**Engineer:** A tryptophan stands out at this site on 7,8-dihydroneopterin aldolase, a folate-pathway enzyme from Gammaproteobacteria. The binder is a helical minibinder of 94 residues.

The target sequence is: MDKLQIAGLRVSAVIGVHAWERQLRQPLLIDLSLEMDATAAAASDQIDDALDYGAVARRVTELIETSSFQLIETLAESIASTVLDEFAPASITVKIDKPGAVPRAQGVSIEIKRS

The starting design is: NLENEIRKERKNTQADVFMKAAKNLKKKAKKLGEELTEELLEKVIKELERVKVMVAEIEDDDDIEKKFDKIAKILDRIHDFLDKAFDKLEALAQ

Modelled complex:
């Protein structure tokens, strides 16, 4: 199974459990990996036969920017189900990194895989 | 080195988040200012200026967790106070 990867997508989101976090946007780093079959697109060289990674990135960006989840786990699940429903890859892996959330760590992240 | 630069960037990111939160609460307090007593408004502004000083004093040292926690708790307390004040004004306006 081939993989299409969108790495380092920077999106601002309302995220977190603190009351003051509910009224501001914080930067998140998103990595997406989609399992798919690229054979048809490679044979035809037609965009209509390819998984549209630009559309995936735009849709995920829009979802994150309009969301207000408390937990990165919940946001990751929402991204995964949305991409599966609307783009139908064989599977998706979503990684969300929230920089600075734990001061002695380089970051806190969640990685989930759904199919 | 690269690891130190990553930690510095992430520390600065959280400091920016704290500063944005303080700025938002200051705007909220000033919007309510005519409905608050001058004493209460001055107290909220003083606490928010203290947050700004605390953010500026954040260093990658042994106290960083305590500083983050203290800043977050002060912001929570101010938010709760302003939320309750705003709810009172909405109730009066019906």
């Amino acid at each position: 199974m081939d993989k299409l990867q969108i790495a380092g997508l920077r999106v601002s989101a309302v995220i977190g459990v603190h009351a003051w976090e509910r009224q501001l946007r914080q930067p998140l780093l998103i990595d997406l990996s989609l399992e798919m079959d690229a054979t048809a697109a490679a044979a035809s060289d037609q965009i209509d036969d390819a998984l549209d990674y630009g559309a995936v990135a735009r849709r995920v960006t829009e979802l994150i920017e309009t969301s207000s989840f408390q937990l990165i786990e919940t946001l990751a699940e929402s991204i995964a189900s949305t991409v599966l429903d609307e783009f139908a890859p064989a599977s998706i892996t979503v990684k969300i990194d929230k920089p600075g959330a734990v001061p002695r760590a380089q970051g806190v992240s969640i990685e989930i895989k759904r199919s | 080195n690269l690891e130190n630069e990553i930690r510095k960037e992430r520390k600065n990111t959280q400091a920016d988040v704290f500063m944005k939160a303080a700025k938002n609460l200051k705007k909220k307090a000033k919007k309510l200012g005519e409905e608050l007593t001058e004493e209460l408004l001055e107290k909220v502004i003083k606490e928010l200026e203290r947050v700004k000083v605390m953010v500026a004093e954040i260093e990658d040292d042994d106290d960083i967790e305590k500083k983050f926690d203290k800043i977050a708790k002060i912001l929570d307390r101010i938010h709760d106070f302003l939320d309750k004040a705003f709810d009172k004004l909405e109730a009066l306006a019906q």

How do they meet?

**Analyst:** That tryptophan is target W20. Binder helices 1 and 3 touch both it and the target loop running from P99 to G107. Every structure and effect here is a computational prediction, judged at the interface, and none is measured.

**Engineer:** Each mutant is compared with the parent sequence, the best design so far. What does L75->W do?

**Analyst:** Binder L75, on helix 3, rests against target W20. The mutant ranks about the same and is not kept. The binder shifts, and W75 lies against target P103. Helix 1 gains some contacts while others are lost, so the changes may cancel.

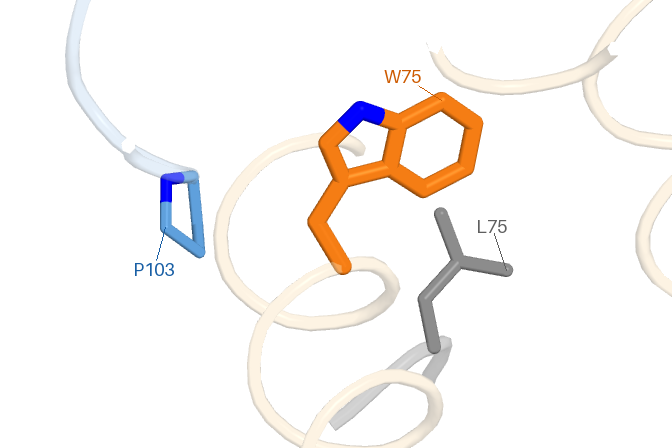
L75->W near target P103, with the old binder laid onto the new pose, the old side chain gray, the new one orange and the target residue blue. In every panel, a dashed line is a polar contact in that particular model; the text follows the consensus of the predictions, so the two can differ.

**Engineer:** What about H79->E, a turn along that helix?

**Analyst:** Binder H79 touches target A19. The edit is predicted to be harmless but no help, so histidine stays. Glutamate touches the same alanine, which suggests that this contact does not need a ring.

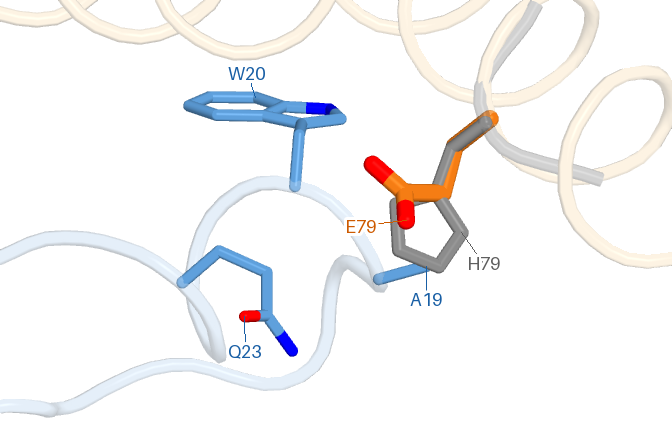
H79->E with target A19, W20 and Q23.

**Engineer:** And A21->S, on helix 1?

**Analyst:** Binder A21 sets its methyl group against target W20. The mutant ranks far worse and is dropped. The prediction cannot place the binder reliably, so there are no new contacts to read. A polar hydroxyl may be costly to bury against the indole ring.

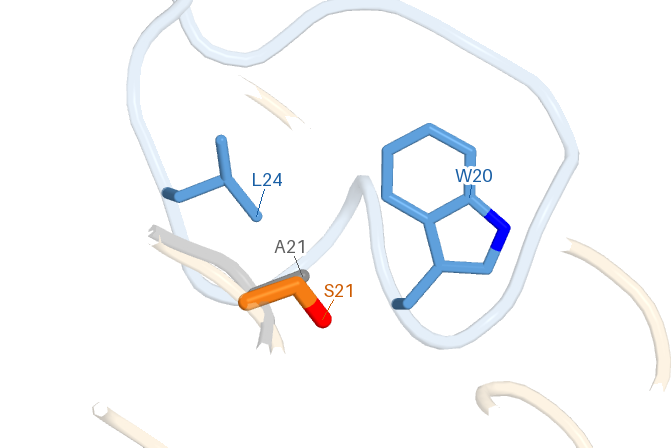
A21->S with target W20 and L24.

**Engineer:** How does I64->A fare?

**Analyst:** Binder I64, early in helix 3, leans on target P103. The ranking hardly moves, and the parent sequence stands. Alanine still reaches the proline, though binder E65 no longer does, and binder D62 loses its backbone hydrogen bond to target R104. These contacts appear to contribute little.

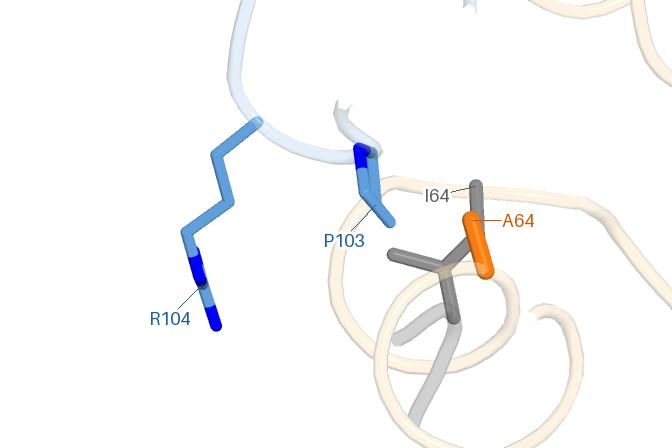
I64->A with target P103 and R104.

**Engineer:** What happens with K20->Q?

**Analyst:** Binder K20, on helix 1, only grazes target L24 and R25. The edit is predicted to boost binding and enters the parent sequence. Glutamine settles against target L24, and the binder repositions. Binder K11 now hydrogen-bonds to the target backbone at P103 and A105, and binder R7 replaces I6 against target Q106, while binder D62 and I64 let go of the loop. The gain may owe as much to this new seating as to the glutamine's own contact.

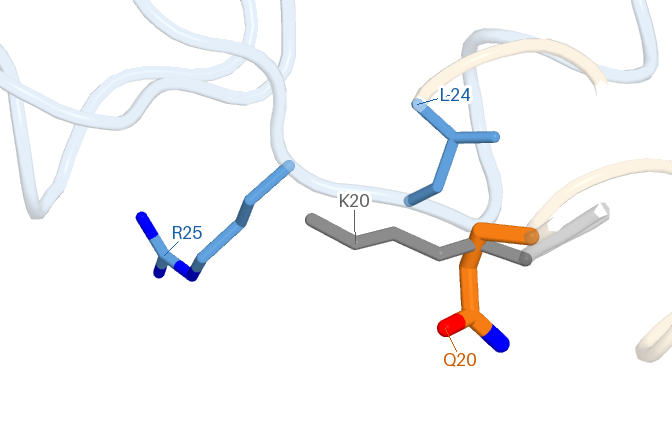
K20->Q with target L24 and R25.

**Engineer:** From there, what does N24->H/D76->M do?

**Analyst:** Binder N24, on helix 1, hydrogen-bonds to the backbone of target Q23, and in the new pose binder D76, on helix 3, forms a salt bridge with target R104. The calculation disfavors the pair, so neither is kept. H24 merely rests on target Q23, and M76 on target P103 and R104. Trading two polar bonds for packing may be the cost, even though binder D69 picks up a bridge to target R104. Neither edit can be blamed alone.

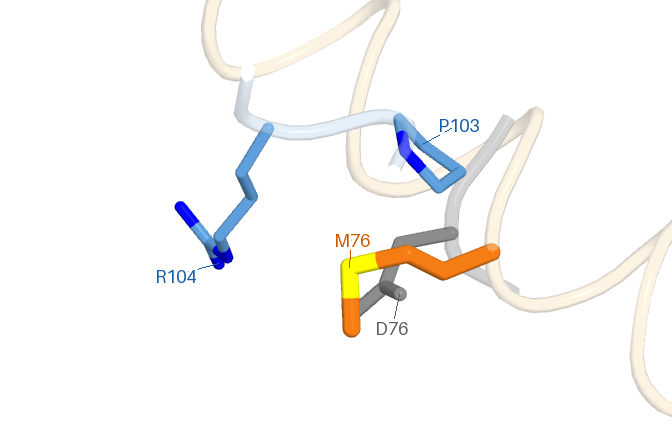
D76->M with target P103 and R104.

**Engineer:** What about F86->Y, which adds a hydroxyl?

**Analyst:** Binder F86, late in helix 3, lies against target A19 and W20. This mutant ranks worse and is set aside. Tyrosine finds no lasting contact, the binder moves, and binder K11 and Q14 lose hydrogen bonds to the target loop's backbone. Perhaps the longer side chain does not fit where phenylalanine sits.

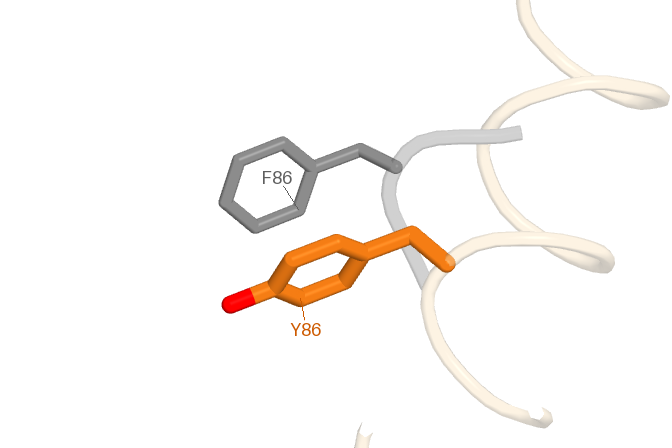
F86->Y, with the old binder laid onto the new pose and no target residue near enough to draw.

**Engineer:** And T13->I/D76->E?

**Analyst:** Binder T13, on helix 1, touches target P27 and P99, while binder D76 pairs with target R104. Together the edits are predicted to be helpful, and both carry forward. Isoleucine meets the same prolines, plausibly a better match for their nonpolar rings. The longer glutamate keeps the salt bridge and also lies along target P103 and R104, and binder D69 adds another bridge to that arginine. The credit cannot be divided between the edits.

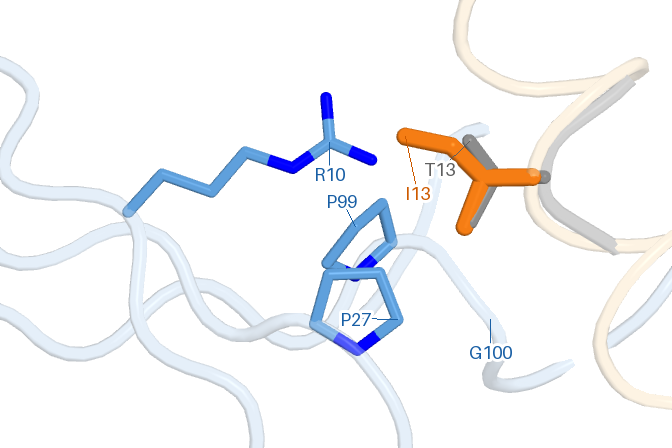
T13->I with target R10, P27, P99 and G100.

**Engineer:** What does Q14->W do?

**Analyst:** Binder Q14, on helix 1, sits against target G100 and hydrogen-bonds to the target backbone at P99, A101 and A105. The edit is strongly disfavored by the calculation and is discarded. No dependable pose emerges. Tryptophan is probably too bulky here, and it cannot both donate and accept hydrogen bonds as an amide does.

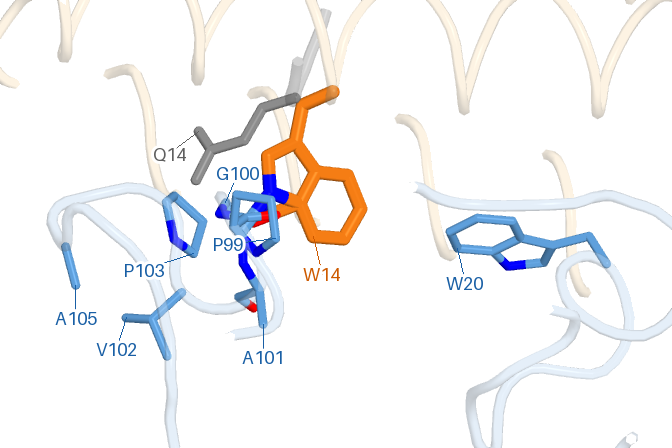
Q14->W with target W20, P99 through P103, and A105.

**Engineer:** How about R10->Q in the binder?

**Analyst:** Binder R10, on helix 1, forms a salt bridge with target D97, touches target P99 and Q106, and hydrogen-bonds to the latter's backbone. The edit is predicted to diminish binding sharply, so arginine stays. Glutamine keeps all of that except the salt bridge, and binder Q14 loses its bonds to target P99 and A105. The charge pair seems to matter, perhaps also by holding the helix against the loop.

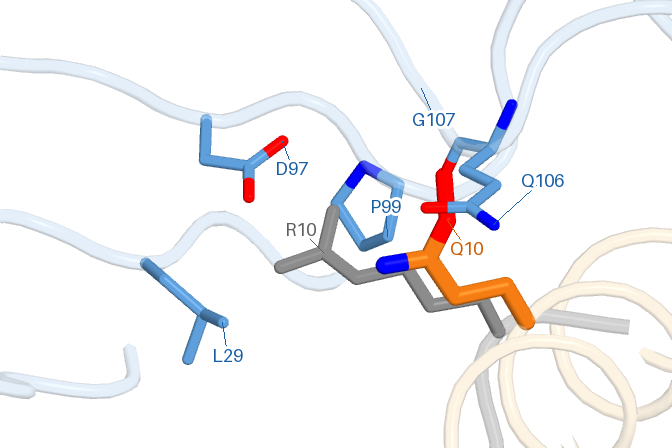
Binder R10->Q with target L29, D97, P99, Q106 and G107.

**Engineer:** What of Q14->M?

**Analyst:** That replaces the amide bonded to the target loop's backbone with a nonpolar chain of similar size. The mutant ranks far worse and is not kept. Methionine touches target G100 but makes none of the hydrogen bonds. The binder shifts, and its R7 and K11 lose their hold on the loop. Bulk alone therefore seems not to explain this position, which likely needs the amide.

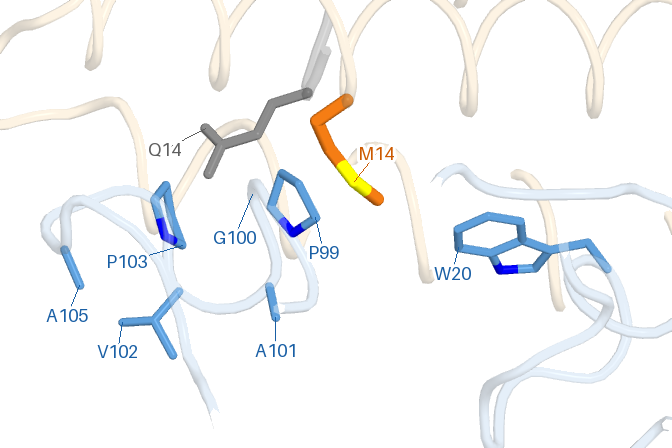
Q14->M with target W20, P99 through P103, and A105.

**Engineer:** What comes of R7->H/D83->T?

**Analyst:** Binder R7, on helix 1, rests on target Q106, and binder D83, on helix 3, hydrogen-bonds to target H18 and W20. The pair is predicted to be harmless, without a gain, and the parent sequence is unchanged. H7 keeps its contact and adds a hydrogen bond to target Q106, while T83 bonds only to target W20. Binder Q14 and L82 each give up a contact too. Gains may offset losses, so neither edit is shown to be neutral alone.

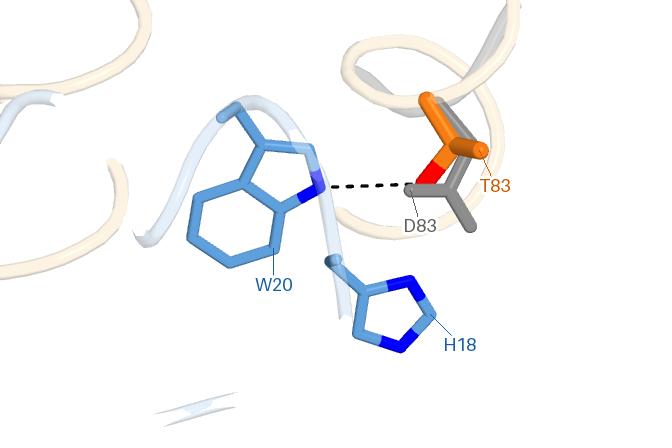
D83->T with target H18 and W20.

**Engineer:** And H79->M?

**Analyst:** In the present pose, binder H79 lies among target H18, W20 and P103. The calculation favors this edit, and it joins the parent sequence. Methionine touches target H18 and P103 but not W20, so added contacts do not explain the gain. A flexible nonpolar chain may simply fit that space better. The earlier glutamate faces target A19 in the starting pose, so it tests different surroundings.

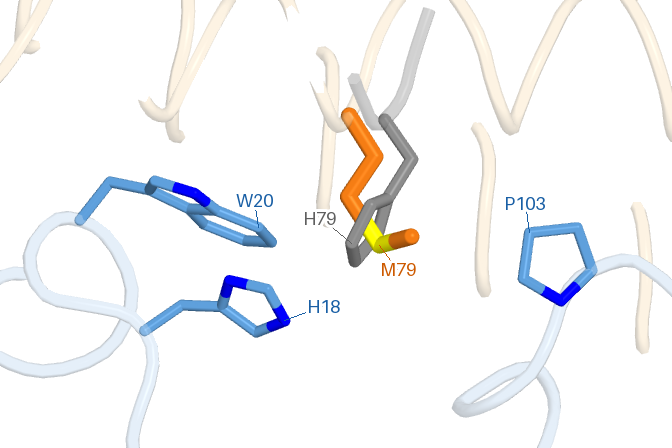
H79->M with target H18, W20 and P103.

**Engineer:** How does Q14->W fare on this parent sequence?

**Analyst:** Binder Q14 now hydrogen-bonds to the backbone of target G100 and touches target G100 and P103. The mutant ranks far worse, and glutamine remains. The binder has no trustworthy placement, which fits the idea that this position needs a compact polar group.

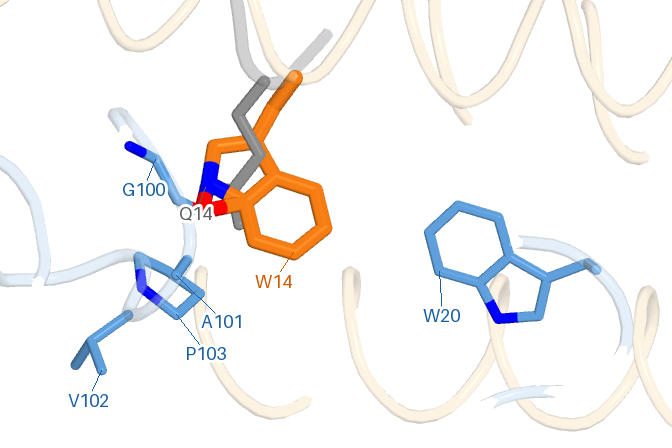
Q14->W with target W20 and G100 through P103.

**Engineer:** What about the combination Q14->W/F18->L?

**Analyst:** Binder Q14 bonds to target G100, and binder F18, a turn along helix 1, lies against target W20. The pair is predicted to be very harmful and is dropped. W14 touches target W20, G100 and P103 without the backbone bond, and L18 still meets target W20. Binder V17 loses target L24, and binder L82 loses target W20. A smaller neighbor does not appear to rescue the tryptophan, and the leucine's own effect is unknown.

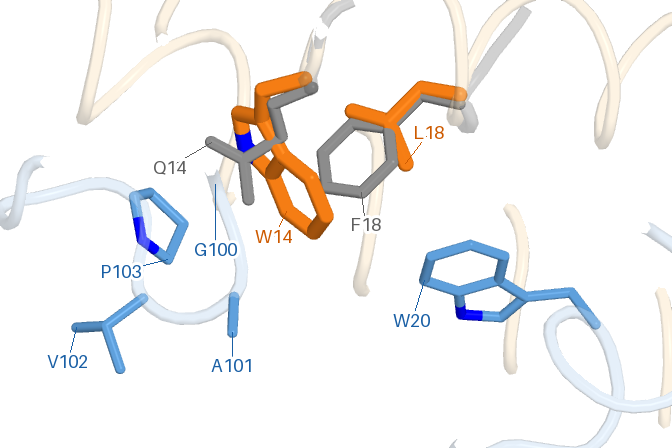
Q14->W/F18->L with target W20 and G100 through P103.

**Engineer:** And binder R10->Q, with M79 in place?

**Analyst:** The arginine still pairs with target D97 and contacts target P99 and Q106. The mutant ranks worse, though less severely than before, and is not kept. Glutamine preserves everything there but the salt bridge, and binder V17 slips off target L24. The missing charge pair is common to both mutants, making it the likely cause.

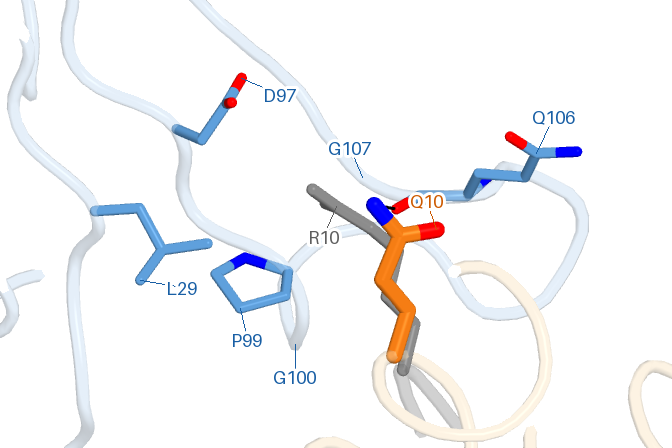
Binder R10->Q with target L29, D97, P99, G100, Q106 and G107.

**Engineer:** What does D83->H do?

**Analyst:** Binder D83 hydrogen-bonds to target H18 and W20. The edit is predicted to diminish binding greatly, so aspartate stays. Histidine only brushes those residues, while binder M79 loses target H18 and binder L82 loses target W20. Threonine, which keeps one bond, is tolerated alongside R7->H, so a small hydrogen-bond acceptor seems to suit this spot.

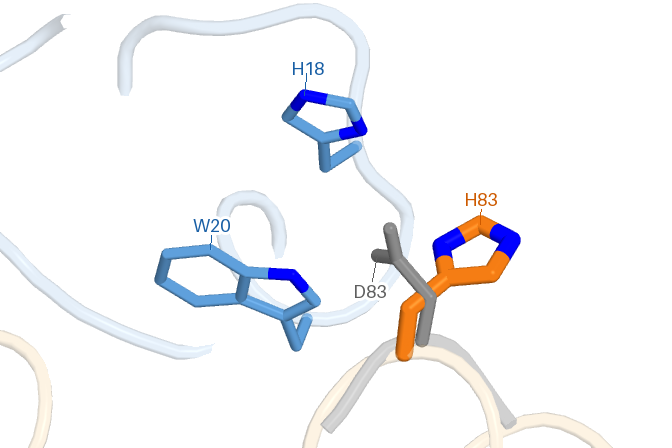
D83->H with target H18 and W20.

**Engineer:** How about F86->H?

**Analyst:** Binder F86 covers target A19 and W20. The mutant ranks about level, and phenylalanine is retained. Histidine keeps only the contact with target A19. Given the tyrosine result, this position may tolerate a smaller ring more readily than a longer one.

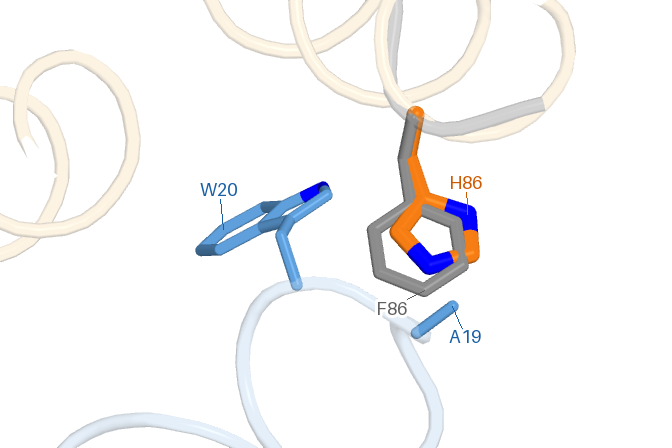
F86->H with target A19 and W20.

**Engineer:** And A21->S on the current parent sequence?

**Analyst:** Binder A21 still sits against target W20. The calculation strongly disfavors the edit, and it is discarded. Serine keeps the contact and binder V17 gains one with target W20, but binder L82 loses that ring and binder M79 loses target H18. The hydroxyl may disturb the packing around the tryptophan.

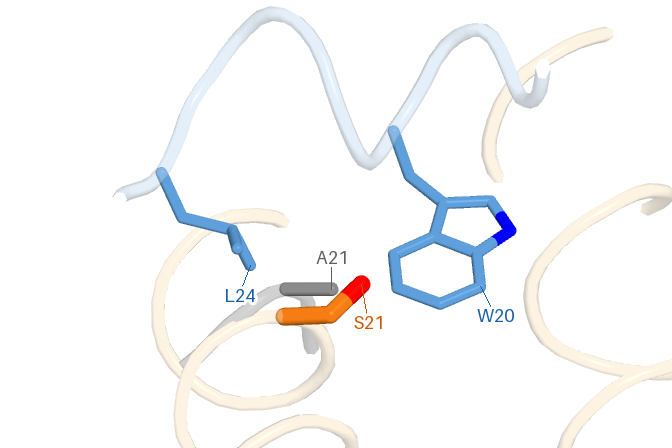
A21->S with target W20 and L24.

**Engineer:** Which design is best overall?

**Analyst:** The one carrying T13->I/K20->Q/D76->E/H79->M. It ranks far better than the start, and its interface is predicted with confidence.

Its sequence is: NLENEIRKERKNIQADVFMQAAKNLKKKAKKLGEELTEELLEKVIKELERVKVMVAEIEDDDDIEKKFDKIAKILERIMDFLDKAFDKLEALAQ

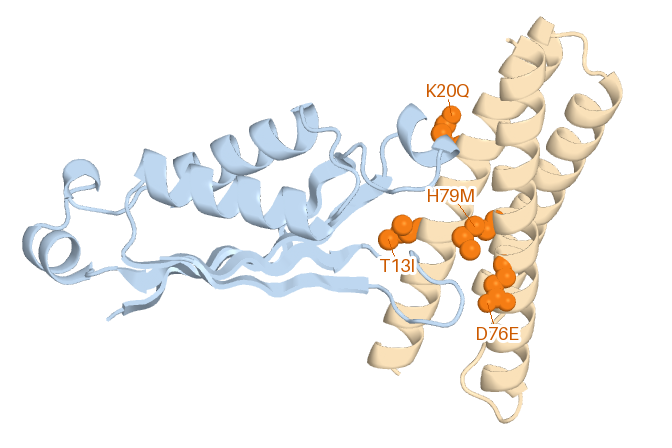
The whole final complex, with the target pale blue, the binder pale orange and the side chains that differ from the start as orange spheres.

**Engineer:** So what does this target want from a binder?

**Analyst:** On binder helix 1, the predictions favor arginine at 10 to pair with target D97, glutamine at 14 to hydrogen-bond to the loop backbone, and alanine at 21 against target W20. Glutamine at 20 is favored beside target L24, in a pose where binder K11 also bonds to the loop.

On helix 3, they favor methionine at 79 against target H18 and P103, and a small acceptor such as aspartate at 83 for target H18 and W20. Glutamate at 76, facing target R104, and isoleucine at 13, on target P27 and P99, are favored as a pair.

They disfavor removing the charge at binder position 10, tryptophan or methionine at 14, serine at 21, histidine at 83 and tyrosine at 86, as well as giving up the polar bonds at 24 and 76 together. Overall, they favor close nonpolar packing around the target's tryptophan and prolines, with the salt bridges and backbone hydrogen bonds kept in place.